The surface that the binder covers on its target, a transposase IS200-like domain-containing protein from Bacteroidota, spans strands bearing basic side chains, a helix rich in tyrosine, and a C-terminal stretch that mixes hydrophobic and acidic residues. The binder is a 65-residue minibinder that meets this surface mainly through its second helix.

Target sequence: MKLQDGDLFHVYNRGNNSQKIFFERANYLYFLRKVGSELIPFADILCYCLMPNHFHFLLRPKNGVDEEYHPLSFAIGNLISSYSQAMNRRYHRSGSFFQQGTKAKLLTKDGYYAYTCFQYIHWNPVAARIVQELHQWPYSSYCDYAGLRNGKLPSKEWAFRLLDVTSDPAQFIEDSEGFRDWSFDLSRIY

Starting binder sequence: MIDLEFDPDDFKDREDFVKYLKKKLYEHYGVKSDDDLDDDTRQDFLMDMLYYVMLYGYMKKKREQ

Structure prediction before any mutation:
């Protein structure tokens, strides 16, 4: 995983054999707390979505000291390991919840590609048919941008600057709806 | 990621473009159908799909102005 400060990355992982990694609300919230403590020192999070069997982040690495060994890579590993250990204790099982090697994809094709990734991440729950509306999934950053929640985890100012995401919640909701037709195309693949 | 060049005026509508795009993505990822996508390539395929469908829509609006 080659991470550099200031670049934008789509970071994701999935449960082993596509099994669920989040079983109940408490699991999602615990994971998000670990994200806040482990990742925020080394990344700004532009958006996120936690799905029952996988997760997505749009990350901007920061506080790197060497391009070969960015501390965000270690922080992601710690997050995965500590969550797996906590869930193993809670549900009396062993082993890793996650597939080997969290994926990190650099989003440098153009600014529109990163904006598309931002929308893709938020639309995952609708495309997967878990909910019918974006605001109905509490485990994504959508509601923080839509003015329906004031969570501190997403770095909204970086999304406003780098992705031209509007700071007006009403306009954000309208802009997001422009991707609804695409979500139906995705549901056939998802 | 696939690098795809296209003229939006070559397509009757969005559905027509999506059919073309899927064929190009199948060729690029070396699969015959959606069912052949593994977890590693599925995310890339979906991101490519979204990017080009939205780009098509943007280019169509620009041509109408």
């Amino acid at each position: 995983m080659k991470l550099q400060d200031g670049d934008l990355f789509h970071v994701y992982n999935r449960g082993n054999n596509s099994q669920k990694i989040f079983f109940e609300r408490a699991n999602y919230l615990y994971f998000l707390r670990k994200v806040g403590s482990e990742l925020i020192p080394f990344a700004d999070i532009l958006c996120y979505c936690l799905m029952p069997n996988h997760f997505h982040f749009l990350l901007r690495p920061k506080n790197g000291v060497d391009e070969e060994y960015h501390p965000l890579s270690f922080a992601i590993g710690n997050l995965i390991s500590s969550y797996s250990q906590a869930m193993n204790r809670r549900y009396h099982r062993s082993g890793s919840f996650f597939q080997q090697g969290t994926k990190a994809k650099l989003l440098t094709k153009d600014g529109y590609y990163a904006y598309t990734c931002f929308q893709y991440i938020h639309w995952n729950p609708v495309a997967a048919r878990i909910v019918q509306e974006l605001h109905q999934w509490p485990y994504s950053s959508y509601c923080d941008y839509a003015g329906l929640r004031n969570g501190k985890l997403p770095s909204k100012e970086w999304a406003f600057r780098l992705l031209d995401v509007t700071s007006d919640p009403a306009q954000f909701i309208e802009d997001s709806e422009g991707f609804r037709d695409w979500s139906f195309d995705l549901s056939r693949i998802y | 990621m696939i690098d795809l060049e296209f003229d939006p005026d070559d397509f009757k509508d969005r559905e027509d473009f999506v059919k073309y795009l899927k064929k190009k993505l199948y060729e690029h990822y070396g699969v015959k159908s959606d069912d052949d996508l593994d977890d590693d390539t599925r995310q890339d395929f979906l991101m490519d799909m979204l990017y080009y469908v939205m780009l098509y829509g943007y280019m169509k609006k620009k041509r109408e102005q």

All structures and binding effects described here are computed, and however plausible, none has been measured. Each mutant carries edits to the binder and is compared with the running best from which it is made, initially the starting design.

## Ile2Leu/Gln43Glu

Ile2Leu/Gln43Glu is predicted to boost binding greatly, and the mutant becomes the running best. In the second helix, Glu43 keeps the glutamine's contact with target Tyr12 and hydrogen bond to target Tyr120, while its charge adds a salt bridge to target Arg14. Loop residue 2 merely loses a marginal contact with target Lys109. The salt bridge is the likelier source of the gain, although neither edit is tested alone.

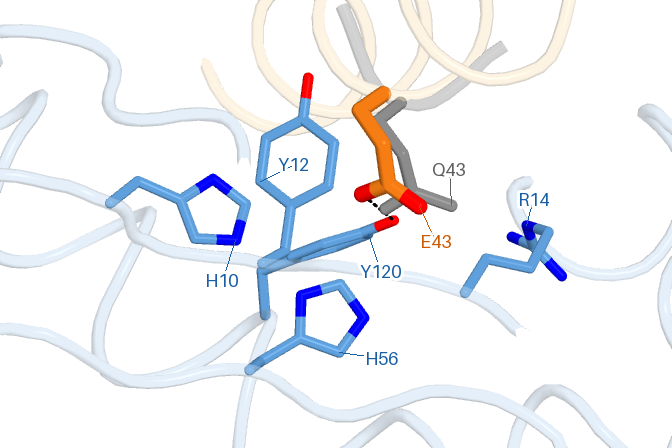
Gln43Glu, with the old side chain in gray, the new one in orange, and target residues including Tyr12, Arg14 and Tyr120 in blue. These views use one predicted model apiece and draw its polar contacts as dashes; a bond that most other predictions lack is treated as absent in the text.

## Asp48Phe

Asp48Phe leaves the modelled interface essentially unchanged and is not kept. This second-helix position trades a hydrogen bond to target Tyr113 for nonpolar contact with the same residue, apparently an even exchange.

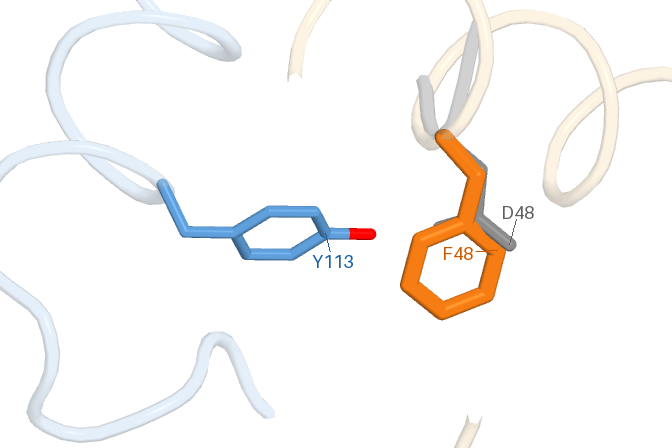
Asp48Phe beside target Tyr113.

## Asp35Glu/Asp40Glu

The Asp35Glu/Asp40Glu mutant is expected to bind about as well as the running best, which stands. Loop residue 35 makes no lasting contact in either form. In the second helix, Glu40 loses a hydrogen bond to target Tyr12 but retains the salt bridge to target Lys105, suggesting that either acid can serve.

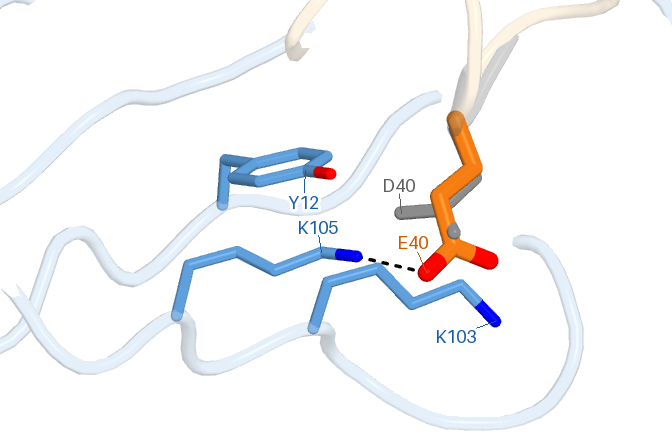
Asp40Glu with target Tyr12, Lys103 and Lys105.

## Leu55Met

With Leu55Met the modelled interface improves, and the edit is carried forward. The leucine, late in the second helix, has no stable partner on the target, whereas methionine lies against target Tyr112. Its longer, flexible side chain probably supplies the reach, and neighbouring binder Met54 also gains contact with target Tyr115.

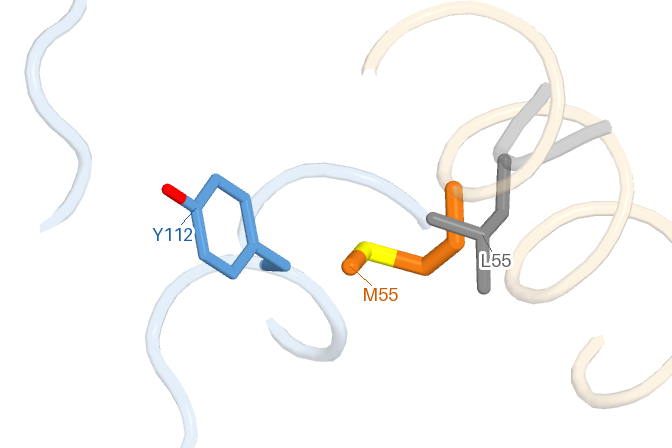
Leu55Met beside target Tyr112.

## Met49Asn/Tyr51Ala

Met49Asn/Tyr51Ala is predicted to diminish binding severely and is discarded. Asn49 gives up the methionine's contacts with target Asp185 and Ile189. Ala51 still touches target Tyr113 and Thr116, but lacks the tyrosine's hydrogen bond to target Asp110 and its contact with target Tyr112. The binder shifts, plausibly because its second helix has lost so much bulk, though the cost cannot be divided between the edits.

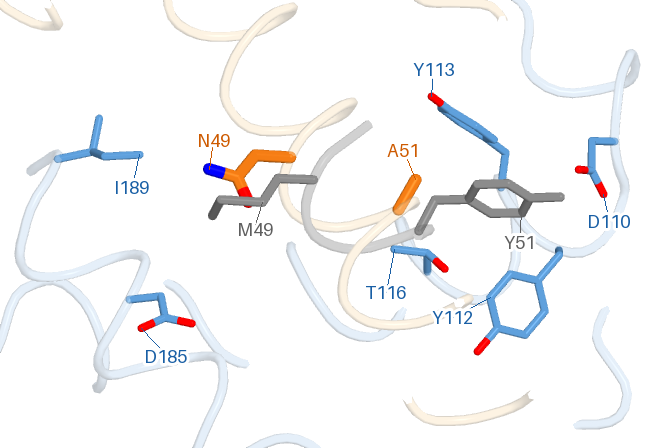
Met49Asn/Tyr51Ala with target Asp110, Tyr112, Tyr113, Thr116, Asp185 and Ile189.

## Glu43Arg/Leu50Asp

Glu43Arg/Leu50Asp has little predicted effect on binding, so the running best stays. The binder, however, sits differently. Arg43 loses the salt bridge to target Arg14 and hydrogen-bonds to target Ser18 and the backbone of target Ile189. Asp50, further along the helix, leaves target Trp182 and bonds to the backbone of target Phe184. The new arrangement may compensate for the losses, so the result says little about these charges in the original pose.

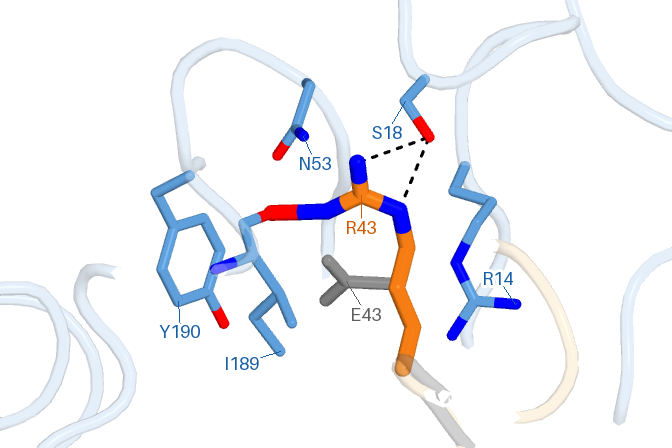
Glu43Arg near target Arg14, Ser18 and Ile189, with the old binder superposed on the new pose.

## Phe45Tyr

The Phe45Tyr mutant is expected to be a weaker binder and is set aside. Either ring reaches from the second helix to target Ile189, but binder Met49 now loses target Asp185 and Ile189, and binder Leu50 loses target Leu186. The added hydroxyl may unsettle nearby packing, despite some new contacts elsewhere.

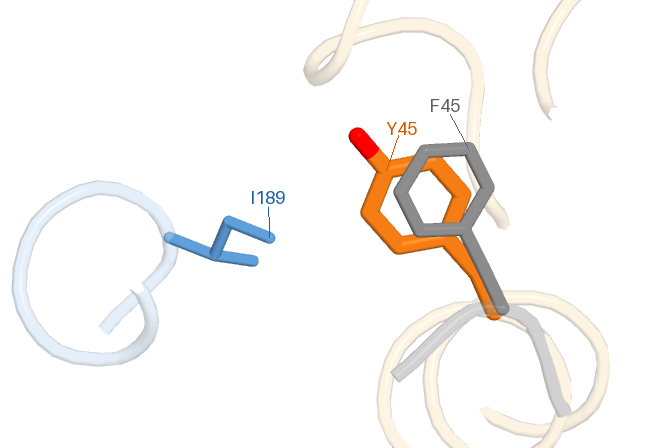
Phe45Tyr beside target Ile189.

## Phe45Ile

Under Phe45Ile the modelled interface also deteriorates, and phenylalanine is retained. Isoleucine only grazes target Ile189, and binder Arg42 loses its contact with that residue. Taken with the tyrosine result, this suggests a preference for a side chain that is both large and nonpolar.

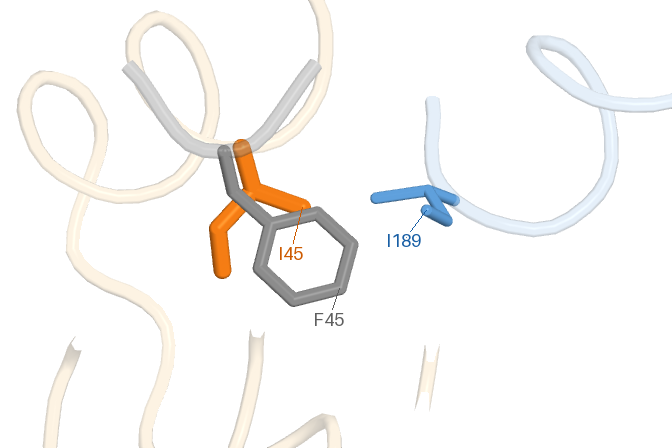
Phe45Ile beside target Ile189.

## Asp39Asn

Asp39Asn is predicted to diminish binding and is dropped. Near the start of the second helix, the aspartate forms a salt bridge with target Arg14 and a hydrogen bond with target Gln99. Asparagine loses both, although it still touches the arginine and bonds to target Ser18. Since the two side chains are nearly the same size, the missing charge is the probable cause.

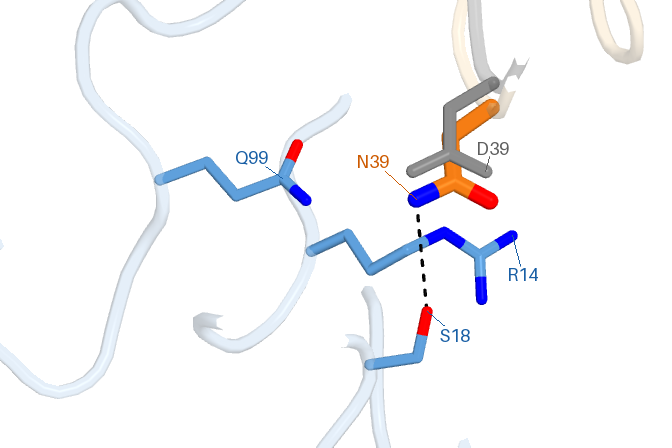
Asp39Asn with target Arg14, Ser18 and Gln99.

## Asp40Ser

A much weaker binder is expected from Asp40Ser, which is rejected. The aspartate hydrogen-bonds to target Tyr12, rests against target Lys103 and pairs with target Lys105; the short, neutral serine keeps only faint contact with the first two. Because glutamate is tolerated without that hydrogen bond, the salt bridge appears to matter most.

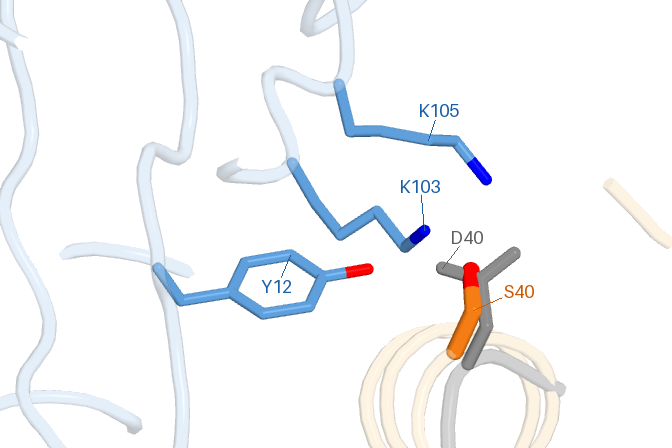
Asp40Ser with target Tyr12, Lys103 and Lys105.

## Arg14Lys/Asp44Thr

The modelled interface deteriorates with Arg14Lys/Asp44Thr, and neither edit is kept. In the binder's first helix, Lys14 preserves the salt bridge to target Asp185 but loses contact with target Asp181. In the second, Thr44 forfeits the salt bridge to target Lys105. Removing another acid from the basic patch is a plausible cause, but either edit could contribute.

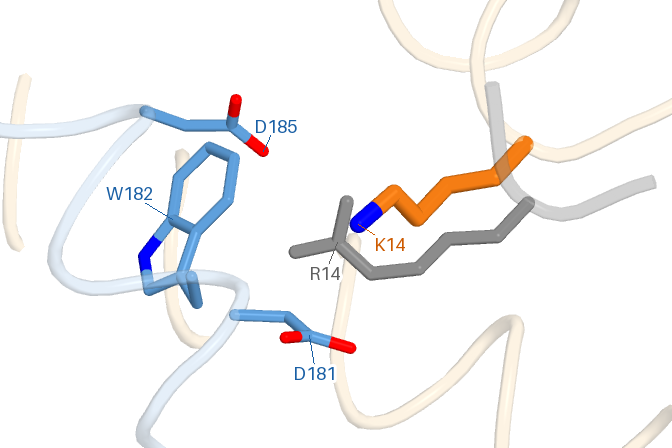
Binder edit Arg14Lys with target Asp181, Trp182 and Asp185.

## Glu43Lys/Leu50Val

Glu43Lys/Leu50Val is predicted to diminish binding, leaving the running best in place. The pose shifts, and Lys43 abandons target Tyr12, Arg14 and Tyr120 for target Ser18. Val50 stays against target Tyr120 and Leu186 but exchanges target Trp182 for Phe184. Charge reversal alone is an incomplete explanation, since the earlier mutant containing Arg43 holds level in a different pose.

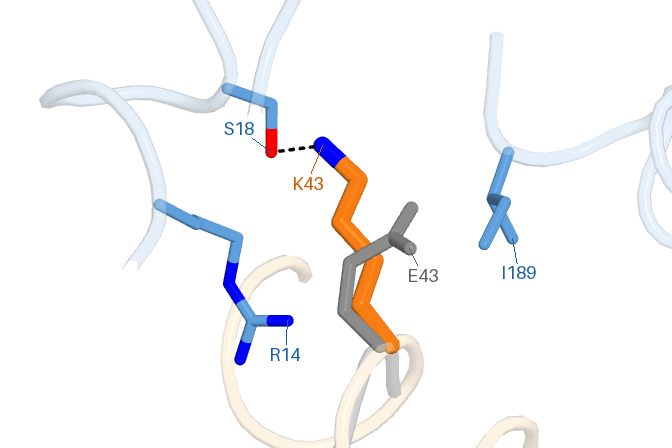
Glu43Lys near target Arg14, Ser18 and Ile189, with the old binder superposed on the new pose.

## Leu50Ala

Predicted binding hardly changes with Leu50Ala, and leucine stays. Alanine loses target Tyr120 but still touches target Trp182 and Leu186, and its backbone hydrogen-bonds to the tryptophan. Binder Met49, Val53 and Met54 all pick up contacts, which may offset the smaller side chain.

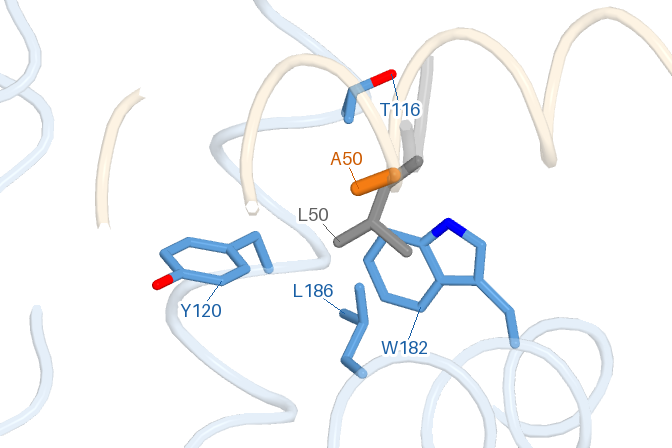
Leu50Ala with target Thr116, Tyr120, Trp182 and Leu186.

## Leu46Ile/Val53Lys

The Leu46Ile/Val53Lys mutant is expected to be a stronger binder and becomes the running best. Both edits lie in the second helix. Ile46 keeps the leucine's contacts with target Tyr120, Leu186 and Ile189 and adds target Tyr190. Where Val53 only brushes target Trp182, Lys53 forms salt bridges with target Asp181 and Asp185, while binder Arg14 gives up its bridge to the latter. Broader packing and charge pairing may both help, but their shares are unresolved.

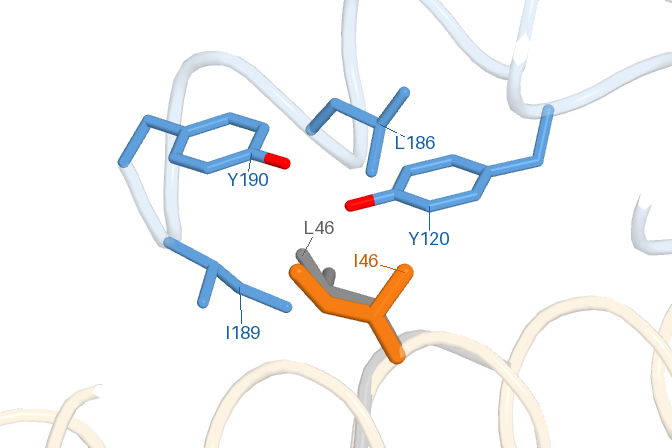
Leu46Ile with target Tyr120, Leu186, Ile189 and Tyr190.

## Met47Trp/Met54Val

Met47Trp/Met54Val is predicted to diminish binding sharply and is discarded. In the running best, the second helix sets Met47 against target Tyr113, Thr116 and Cys117, and Met54 against target Tyr112, Tyr115 and Phe179. The mutant cannot be placed reliably, so its contacts offer no explanation. Tryptophan may be too bulky, or valine too short, but both ideas are conjecture.

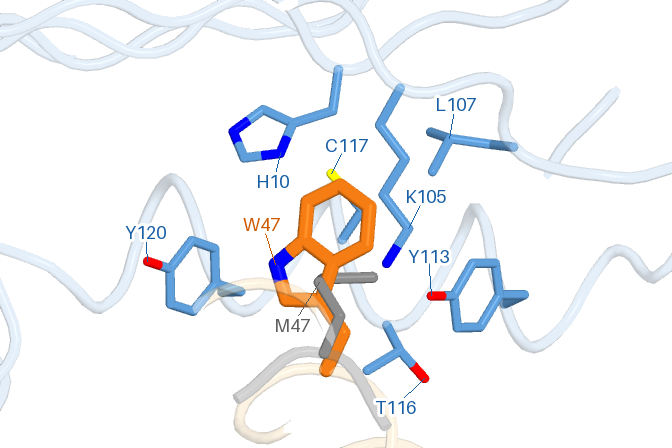
Met47Trp with target residues including Tyr113, Thr116, Cys117 and Tyr120.

## Met1Phe/Met54Arg

With Met1Phe/Met54Arg the modelled interface deteriorates, and the pair is dropped. At the binder's N-terminus, Phe1 keeps target Tyr113 and adds target Leu107. Arg54 hydrogen-bonds to target Tyr112 and still meets target Phe179, but loses target Tyr115, while binder Arg14 and Lys53 lose their bridges to target Asp181. A charge may suit this aromatic patch poorly, although the edits are not separated.

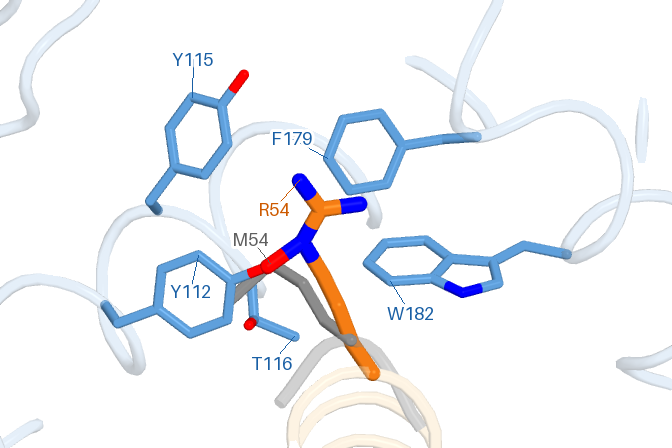
Met54Arg with target residues including Tyr112, Tyr115 and Phe179.

## Asp40Tyr/Met47Leu

Asp40Tyr/Met47Leu is expected to give a weaker binder and is not adopted. Tyr40 remains against target Lys103 and bonds to target Tyr12 through its backbone, but cannot form the salt bridge to target Lys105. Leu47 retains target Tyr113 and Cys117, exchanging target Thr116 for His10 and Tyr120. Loss of the acid would fit the other results at position 40, though a cost from leucine cannot be excluded.

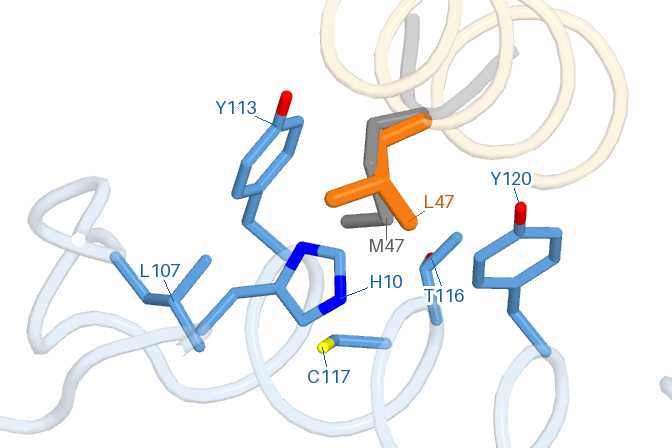
Met47Leu with target residues including His10, Tyr113, Cys117 and Tyr120.

## Leu50Thr

The modelled interface deteriorates greatly with Leu50Thr, which is rejected. Threonine contacts target Thr116 and Phe179 in place of Tyr120 and Trp182; binder Met49 also loses target Ile189, and binder Lys53 its bridge to target Asp181. Neither size nor polarity readily explains this, since alanine is tolerated, as is aspartate alongside Arg43, albeit in an earlier background. Branching at the β-carbon may fit poorly here, which would agree with the mutant containing Val50.

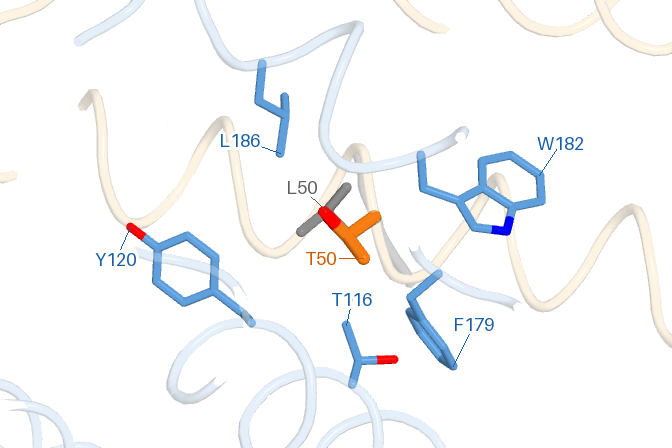
Leu50Thr with target Thr116, Tyr120, Phe179, Trp182 and Leu186.

## The resulting design and the target's preferences

The best design overall carries Ile2Leu/Gln43Glu/Leu46Ile/Val53Lys/Leu55Met. Its interface is modelled with confidence, and it is expected to be a much stronger binder than the starting design.

Final binder sequence: MLDLEFDPDDFKDREDFVKYLKKKLYEHYGVKSDDDLDDDTREDFIMDMLYYKMMYGYMKKKREQ

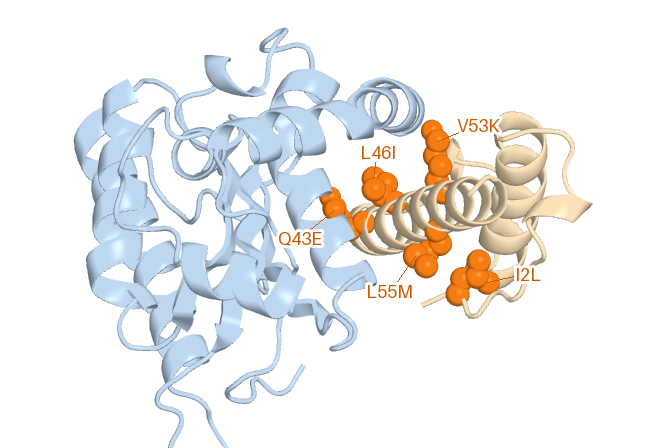
The final complex, with the target in pale blue, the binder in pale orange, and side chains that differ from the start as orange spheres.

The predictions favor a helix whose chemistry follows the surface beneath it. Toward the target's basic strands they favor acids: binder Asp39 for target Arg14, and binder Asp40 (or glutamate) and probably Asp44 for target Lys105. Binder Glu43 accompanies the largest gain and engages target Tyr12 and Tyr120, although its salt bridge is not evident in the final model.

Further along, they favor nonpolar side chains, with binder Phe45, Ile46 and Met49 around target Ile189, and binder Met47, Tyr51, Met54 and Met55 along the target's tyrosine-rich helix. Binder position 50 accepts leucine or alanine, and a lysine at 53 complements target Asp181 and Asp185.

On the evidence of single edits, the changes to avoid are neutralizing binder position 39 or 40, replacing Phe45 with tyrosine or isoleucine, and placing threonine at 50. Paired edits argue, with less certainty about each position, against trimming binder Met49 and Tyr51, enlarging Met47 to tryptophan, or putting valine or arginine at 54.